Nanobody mutations against an HTH arsR-type domain-containing protein

Target, an HTH arsR-type domain-containing protein: MNSTFRTLSEPNRLRMVELLREGPLTVGEIADRLGLSQPQTSKHLRALSAAGFVEVQAIANRRICKLRPQPLLELGAWLESFSHSWDEKLDRLGNYMQELQRK

Starting nanobody (both chains numbered sequentially): QVQLQESGGGLVQAGGSLRLSCAASAAIFRTSIMGWYRQAPGKERAAAAAAVGGETYIAADSVKGRFTISRDNAKNTVYLQMNSLKPEDTAVYYCAALRLSGGFRSYWGQGTQVTVSS

This is the structural model for those sequences.
Amino acid sequence: MNSTFRTLSEPNRLRMVELLREGPLTVGEIADRLGLSQPQTSKHLRALSAAGFVEVQAIANRRICKLRPQPLLELGAWLESFSHSWDEKLDRLGNYMQELQRK
Amino acid sequence: QVQLQESGGGLVQAGGSLRLSCAASAAIFRTSIMGWYRQAPGKERAAAAAAVGGETYIAADSVKGRFTISRDNAKNTVYLQMNSLKPEDTAVYYCAALRLSGGFRSYWGQGTQVTVSS
């Protein structure tokens, strides 16, 4: 889980995940849309692939990148569990505040 | 304010089918990975399915071949078709949107109860 956060904390990597949310793109298309060189783009995609966020496949003579959702789905559940713990504490505070405001 | 609204849950006999719907605001739908999670009694919330990049993802082997996620971009809606339901599928089903632009955020519906009786 710590590697998940470190991998996505880099702004260009987060932008690449956002681009791939709508569908597969070539490495060149990703570089073009983000204004990055292809070496910079490939470096970030290698990091994302190693962390399990993307899959890069050679189809014909193109390199196609697509999002692998499992680590993002796990992150979503983790964020919800953290919010649920705080939500429980905030619910108790909210009930207390309502009792103070009762007339 | 409700950003995600689930519907379609209920009581069904084993072997039956249900179709869950989740309507989202256009802004959330357009910027998020949409998915379905479920939480059985006494269990942690776990991913069931997601729609990403025009493809579908089924997160658990136990529902593979029985559950199908789909989306209608014109209606800002995702669906979970659940066939051949089993008592083990009894859970609260949550629609979720994971938005990564501007930081890590998740948006959740209130959940819809699915109960499968034997």

All structures and binding effects here are computed rather than measured.

1. Compared with the starting baseline, the binder carrying arginine 30 to proline shows essentially no change in predicted affinity. This CDR1 residue hydrogen bonds to target Arg21 through its backbone, and proline keeps that bond, so the arginine side chain appears dispensable. The baseline stays.

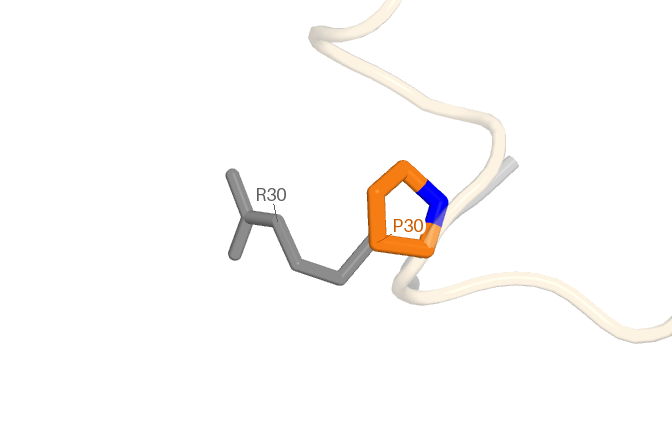
Arginine 30 to proline, with the old side chain gray and the new orange; target residues, blue in these close-ups, are too distant to appear here. In every panel, a dashed line is a polar contact in that particular model; the text follows the consensus of the predictions, so the two can differ.

2. After leucine 98 to glutamate, leucine 100 to phenylalanine and serine 106 to arginine, all in CDR3, the binder shows a large predicted loss in affinity. In the baseline, Leu98 rests against target Leu72, and Leu100 against target Leu14, Val17 and Glu18. The candidate has no reliable modelled arrangement and is dropped. A charge beside Leu72 could be costly, but no mutation is isolated.

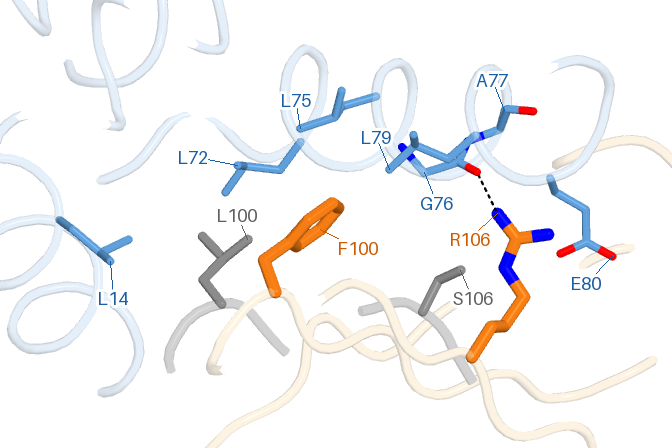
Leucine 100 to phenylalanine and serine 106 to arginine, near target Leu14, Leu72, Leu79 and Glu80.

3. If the binder takes valine 52 to tyrosine, glycine 54 to aspartate and leucine 100 to phenylalanine, it is expected to bind more strongly. In CDR2, Tyr52 keeps valine's contacts with target Leu67 and Pro69 and adds Arg21, while Asp54 makes no lasting contact. Phe100 keeps target Val17 and Glu18, gives up Leu14, and reaches Arg21 and Leu72. Binder Arg45 stops nestling against target Glu80. Broader aromatic coverage may explain the gain, and all three mutations enter the baseline.

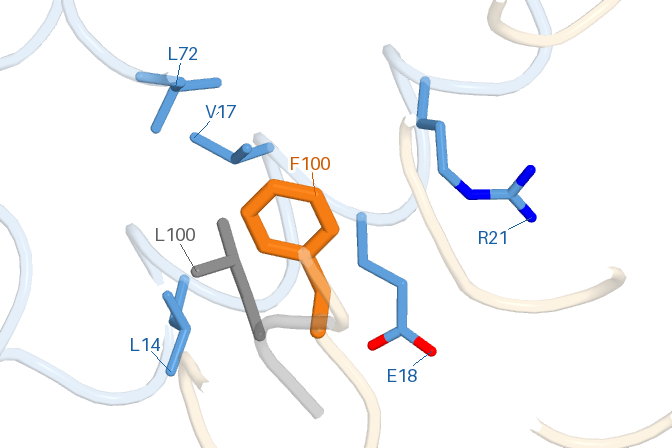
Leucine 100 to phenylalanine among target Leu14, Val17, Glu18, Arg21 and Leu72.

4. Introducing alanine 59 to serine leaves predicted affinity about the same. The CDR2 alanine only grazes target Gln70 and Leu73, whereas serine hydrogen bonds to Gln70. Such a bond may do little more than replace one to water. Ala59 stays.

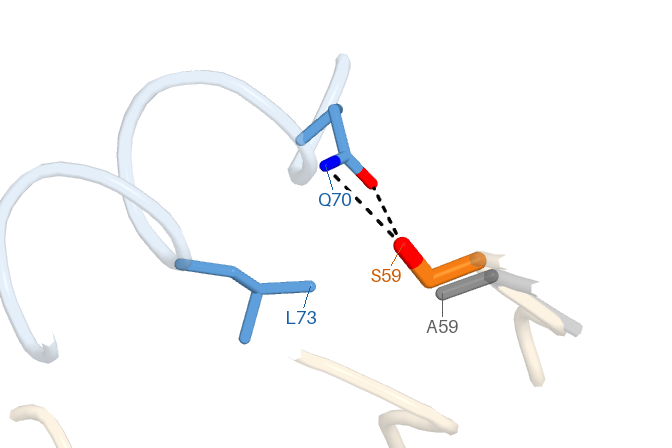
Alanine 59 to serine beside target Gln70 and Leu73.

5. Against the baseline, the binder carrying tyrosine 52 to valine shows no real change in computed affinity. Valine now touches the same target residues, Arg21, Leu67 and Pro69, and binder Phe100 regains target Leu14. This reversion suggests that the earlier gain does not depend on tyrosine, leaving Phe100 the likelier source, though it is not separated from Asp54. Tyr52 stays.

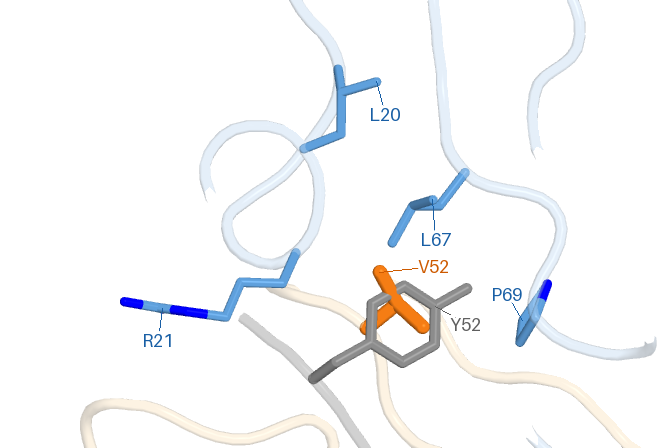
Tyrosine 52 to valine near target Leu20, Arg21, Leu67 and Pro69.

6. After tyrosine 52 to histidine, phenylalanine 100 to isoleucine and phenylalanine 104 to leucine, predicted affinity falls far below the baseline. The original rings cover much nonpolar surface, with CDR3's Phe104 lying on target Leu72, Leu75 and Leu79. Shrinking all three may remove too much, but the candidate cannot be placed with confidence, so its contacts offer no explanation. It is dropped.

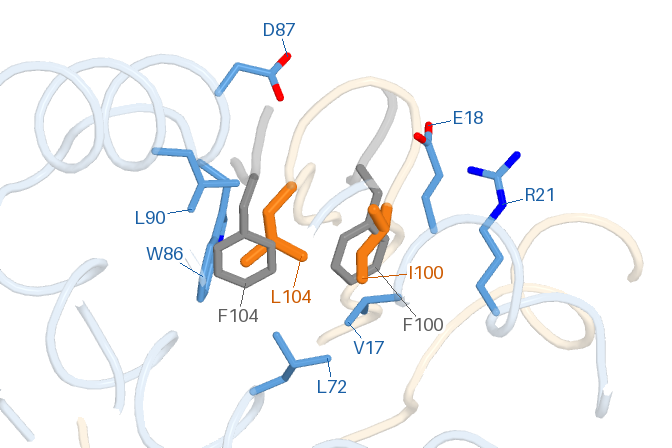
Phenylalanine 100 to isoleucine and phenylalanine 104 to leucine, with target Val17, Arg21, Leu72 and Trp86 among the residues drawn.

7. If the binder takes serine 106 to arginine alone, it is expected to bind far less strongly. Serine just brushes target Gly76, while arginine lies against Glu80 and hydrogen bonds to the backbone of Leu79. Binder Tyr52 gains a bond to the target's Leu67 backbone, and framework Trp108 loses target Gly76. These contacts do not explain so large a loss, though crowding is possible. The mutation could also account for candidate 2's result, and Ser106 stays.

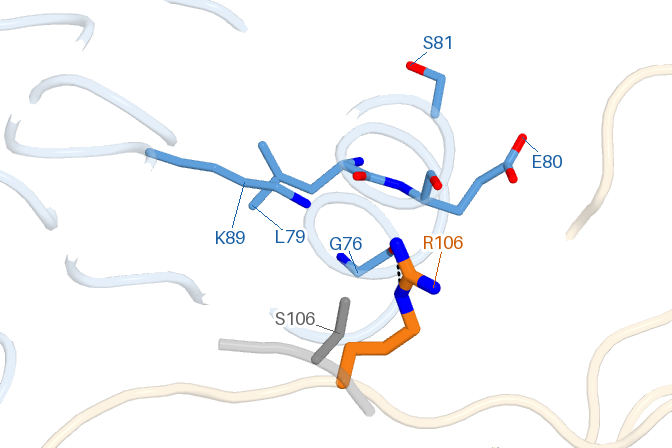
Serine 106 to arginine near target Gly76, Leu79 and Glu80.

8. Introducing glutamate 55 to tryptophan, phenylalanine 100 to isoleucine and glycine 103 to methionine sharply lowers predicted affinity. Trp55 in CDR2 trades a marginal contact with target Lys66 for Leu67 and Pro69, and Met103 in CDR3 finds no consistent partner. Ile100 gains target Leu14 but loses Glu18 and Arg21. Binder Arg30 also loses its backbone bond to target Arg21, and binder Leu98 leaves target Leu72. A looser hold on Arg21 may contribute, and the candidate is dropped.

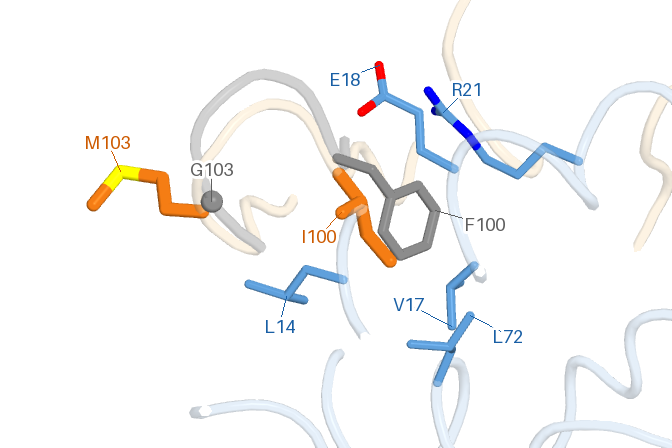
Phenylalanine 100 to isoleucine and glycine 103 to methionine, near target Leu14, Val17, Glu18, Arg21 and Leu72.

9. Compared with the baseline, the binder carrying threonine 31 to aspartate, tyrosine 52 to asparagine and serine 101 to tyrosine shows a loss of predicted affinity. Asp31 in CDR1 gains a backbone bond to target Arg21, and Tyr101 in CDR3, like serine, only skims target Glu18. Asn52 hydrogen bonds to Arg21 but gives up the nonpolar contacts with target Leu67 and Pro69. Binder Phe100 gains target Leu14, while binder Tyr57 loses target Gln70 and Leu73. The new bonds apparently cannot repay the lost packing, so the baseline stays.

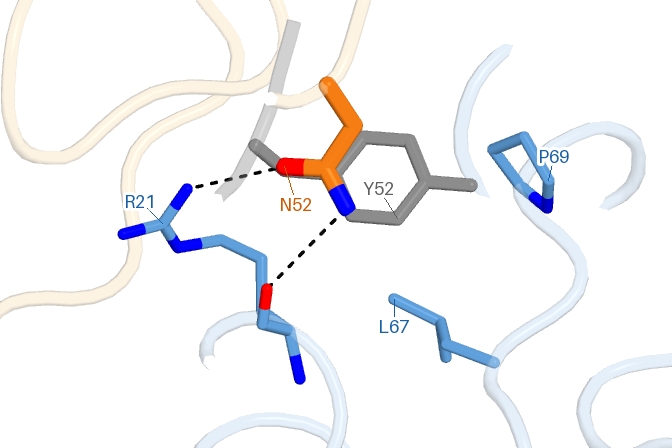
Tyrosine 52 to asparagine beside target Arg21, Leu67 and Pro69.

10. After isoleucine 33 to leucine, the binder shows a predicted gain in affinity. This CDR1 residue keeps target Arg21 and loses Leu67, while binder Ser32 gains a backbone bond to Arg21 and binder Phe100 picks up target Leu14. Leucine is the same size but branches farther from the backbone, which may let the neighboring loops settle better. Leu33 joins the baseline.

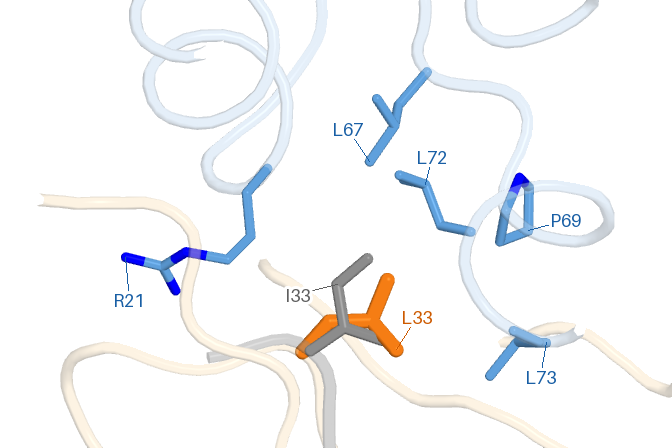
Isoleucine 33 to leucine near target Arg21, Leu67, Pro69, Leu72 and Leu73.

11. If the binder takes threonine 31 to asparagine, tyrosine 52 to valine and leucine 98 to phenylalanine, it is expected to bind far less strongly. No dependable complex emerges, and the candidate is dropped. Thr31 is peripheral and Val52 is tolerated in candidate 5, so suspicion falls on Phe98. Leucine there fits against target Leu72 and Leu73, where a ring may lack room, though this is not tested alone.

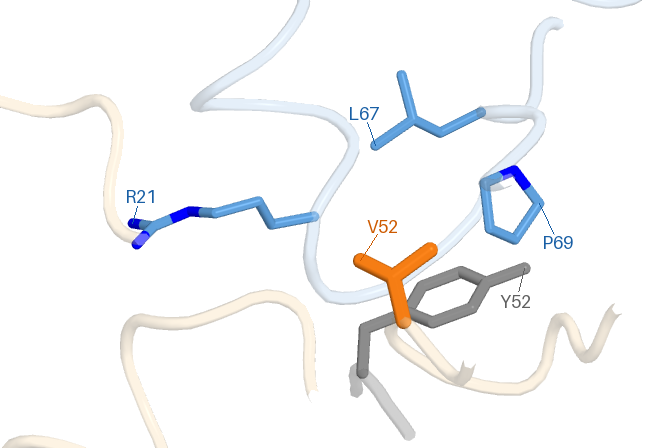
Tyrosine 52 to valine beside target Arg21, Leu67 and Pro69.

12. Introducing leucine 33 to glycine greatly decreases predicted affinity, and the model cannot settle on a binding arrangement. Glycine removes the side chain that leans on target Arg21 and makes the backbone more flexible, either of which could unsettle the interface. Leu33 stays.

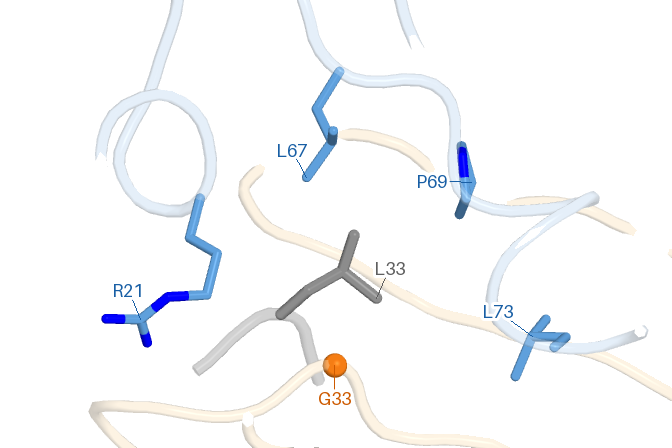
Leucine 33 to glycine near target Arg21, Leu67, Pro69 and Leu73.

13. Against the baseline, the binder carrying alanine 50 to leucine shows a large loss of computed affinity. The CDR2 alanine sits against target Leu73. With leucine, the nanobody docks differently, and this residue merely brushes target Phe5 and Ser9. The original site probably has room for little beyond a methyl group, so Ala50 stays.

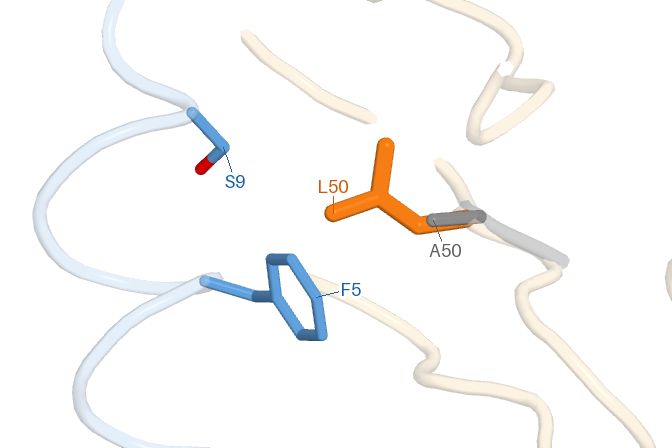
Alanine 50 to leucine near target Phe5 and Ser9, with the old binder laid onto the new pose.

14. After threonine 31 to aspartate, tyrosine 57 to glutamine and phenylalanine 100 to isoleucine, predicted affinity drops steeply. Asp31 remains marginal. In CDR2, Gln57 keeps target Pro69 but loses Gln70 and Leu73, while Ile100 holds only target Val17 and Glu18. Binder Ser32 and Leu33 let go of target Arg21, with Leu33 moving to Pro69 and Leu73, and binder Trp108 loses its hydrogen bond to target Glu80. Removing both rings seems to let the interface slip, and the candidate is dropped.

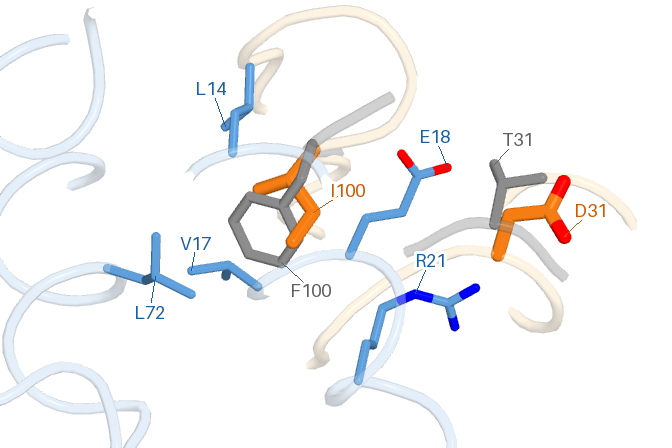
Phenylalanine 100 to isoleucine and threonine 31 to aspartate, near target Leu14, Val17, Glu18, Arg21 and Leu72.

15. If the binder takes tyrosine 57 to aspartate alone, it is expected to bind far less strongly. Tyrosine spans target Pro69, Gln70 and Leu73 and hydrogen bonds to Gln70, whereas aspartate retains only Pro69. Binder Leu33 and Ala50 pick up Pro69, and binder Phe100 loses target Arg21. As with glutamine, a smaller polar group appears unable to replace the ring. Tyr57 stays.

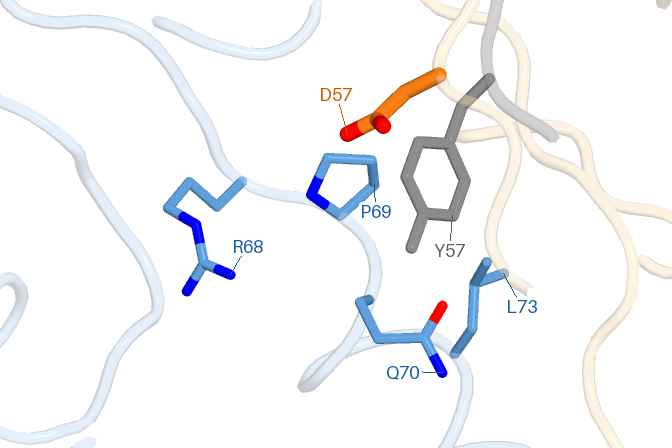
Tyrosine 57 to aspartate beside target Arg68, Pro69, Gln70 and Leu73.

16. Introducing threonine 31 to asparagine leaves predicted affinity roughly unchanged. Both residues only skim target Glu18 and Arg21, consistent with a tolerant edge position. This strengthens the case against Phe98 in candidate 11. Thr31 stays.

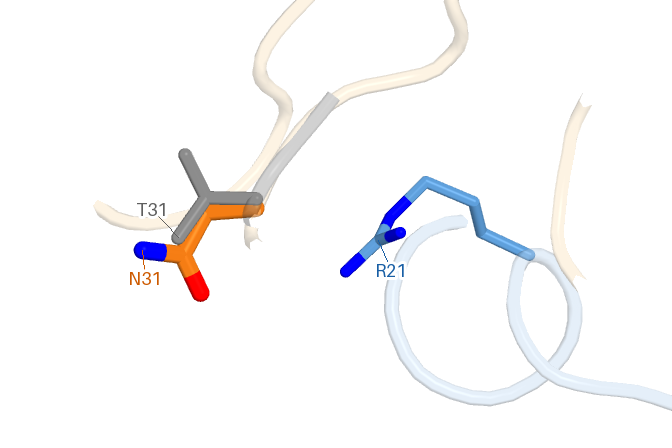
Threonine 31 to asparagine near target Arg21.

17. Compared with the baseline, the binder carrying leucine 33 to phenylalanine, tyrosine 52 to valine and arginine 105 to threonine shows a large loss of predicted affinity. Phe33 keeps target Arg21 and adds Val17, Leu67 and Leu72. Val52 preserves tyrosine's contacts, and CDR3 position 105 has no stable partner either way. Binder Arg45 gains a salt bridge to target Glu80, but binder Ser32 and Phe100 lose target Arg21, and binder Leu98 loses target Leu72. The new ring may displace its neighbors, although it is not isolated. The candidate is dropped.

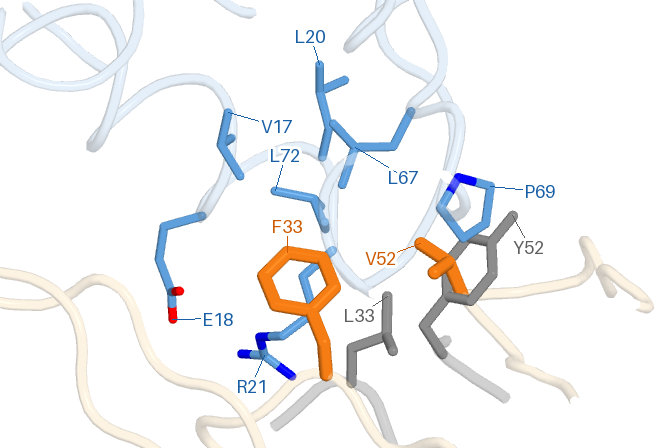
Leucine 33 to phenylalanine and tyrosine 52 to valine, near target Val17, Arg21, Leu67, Pro69 and Leu72.

The best design is candidate 10, predicted to bind far more strongly than the start. It carries isoleucine 33 to leucine, valine 52 to tyrosine, glycine 54 to aspartate and leucine 100 to phenylalanine.

Final sequence: QVQLQESGGGLVQAGGSLRLSCAASAAIFRTSLMGWYRQAPGKERAAAAAAYGDETYIAADSVKGRFTISRDNAKNTVYLQMNSLKPEDTAVYYCAALRFSGGFRSYWGQGTQVTVSS

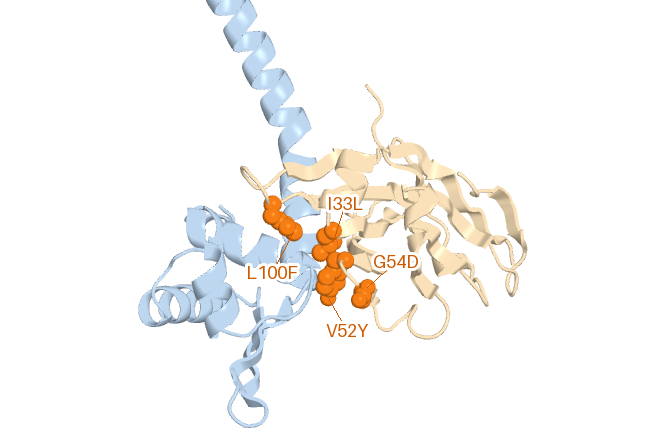
The final complex, with the target pale blue, the binder pale orange and the side chains that differ from the start as orange spheres.

The predictions favor closely fitted nonpolar side chains over the target's helices. On the binder, that means leucine at 33 against target Arg21, a small alanine at 50 against Leu73, and tyrosine at 57 across Pro69, Gln70 and Leu73. Tyrosine or valine can cover target Leu67 and Pro69 from position 52. In CDR3, the favored set is Leu98 on target Leu72 and Leu73, Phe100 bridging Leu14, Val17, Arg21 and Leu72, and Phe104 on Leu8, Leu75 and Leu79, though the evidence for these comes from combined mutations.

The modelled interface also keeps backbone bonds from binder Ser32 and Gly53 to target Arg21, a salt bridge from binder Glu55 to target Lys66, and framework contacts from Tyr37 to target Leu73 and Trp108 to target Glu80. Binder positions 30, 31 and 59 tolerate the single mutations tried. The predictions argue against glycine at 33, bulk at 50, aspartate at 57 and arginine at 106, and less directly against rings at 33 or 98, isoleucine at 100, and trading nonpolar packing for extra hydrogen bonds.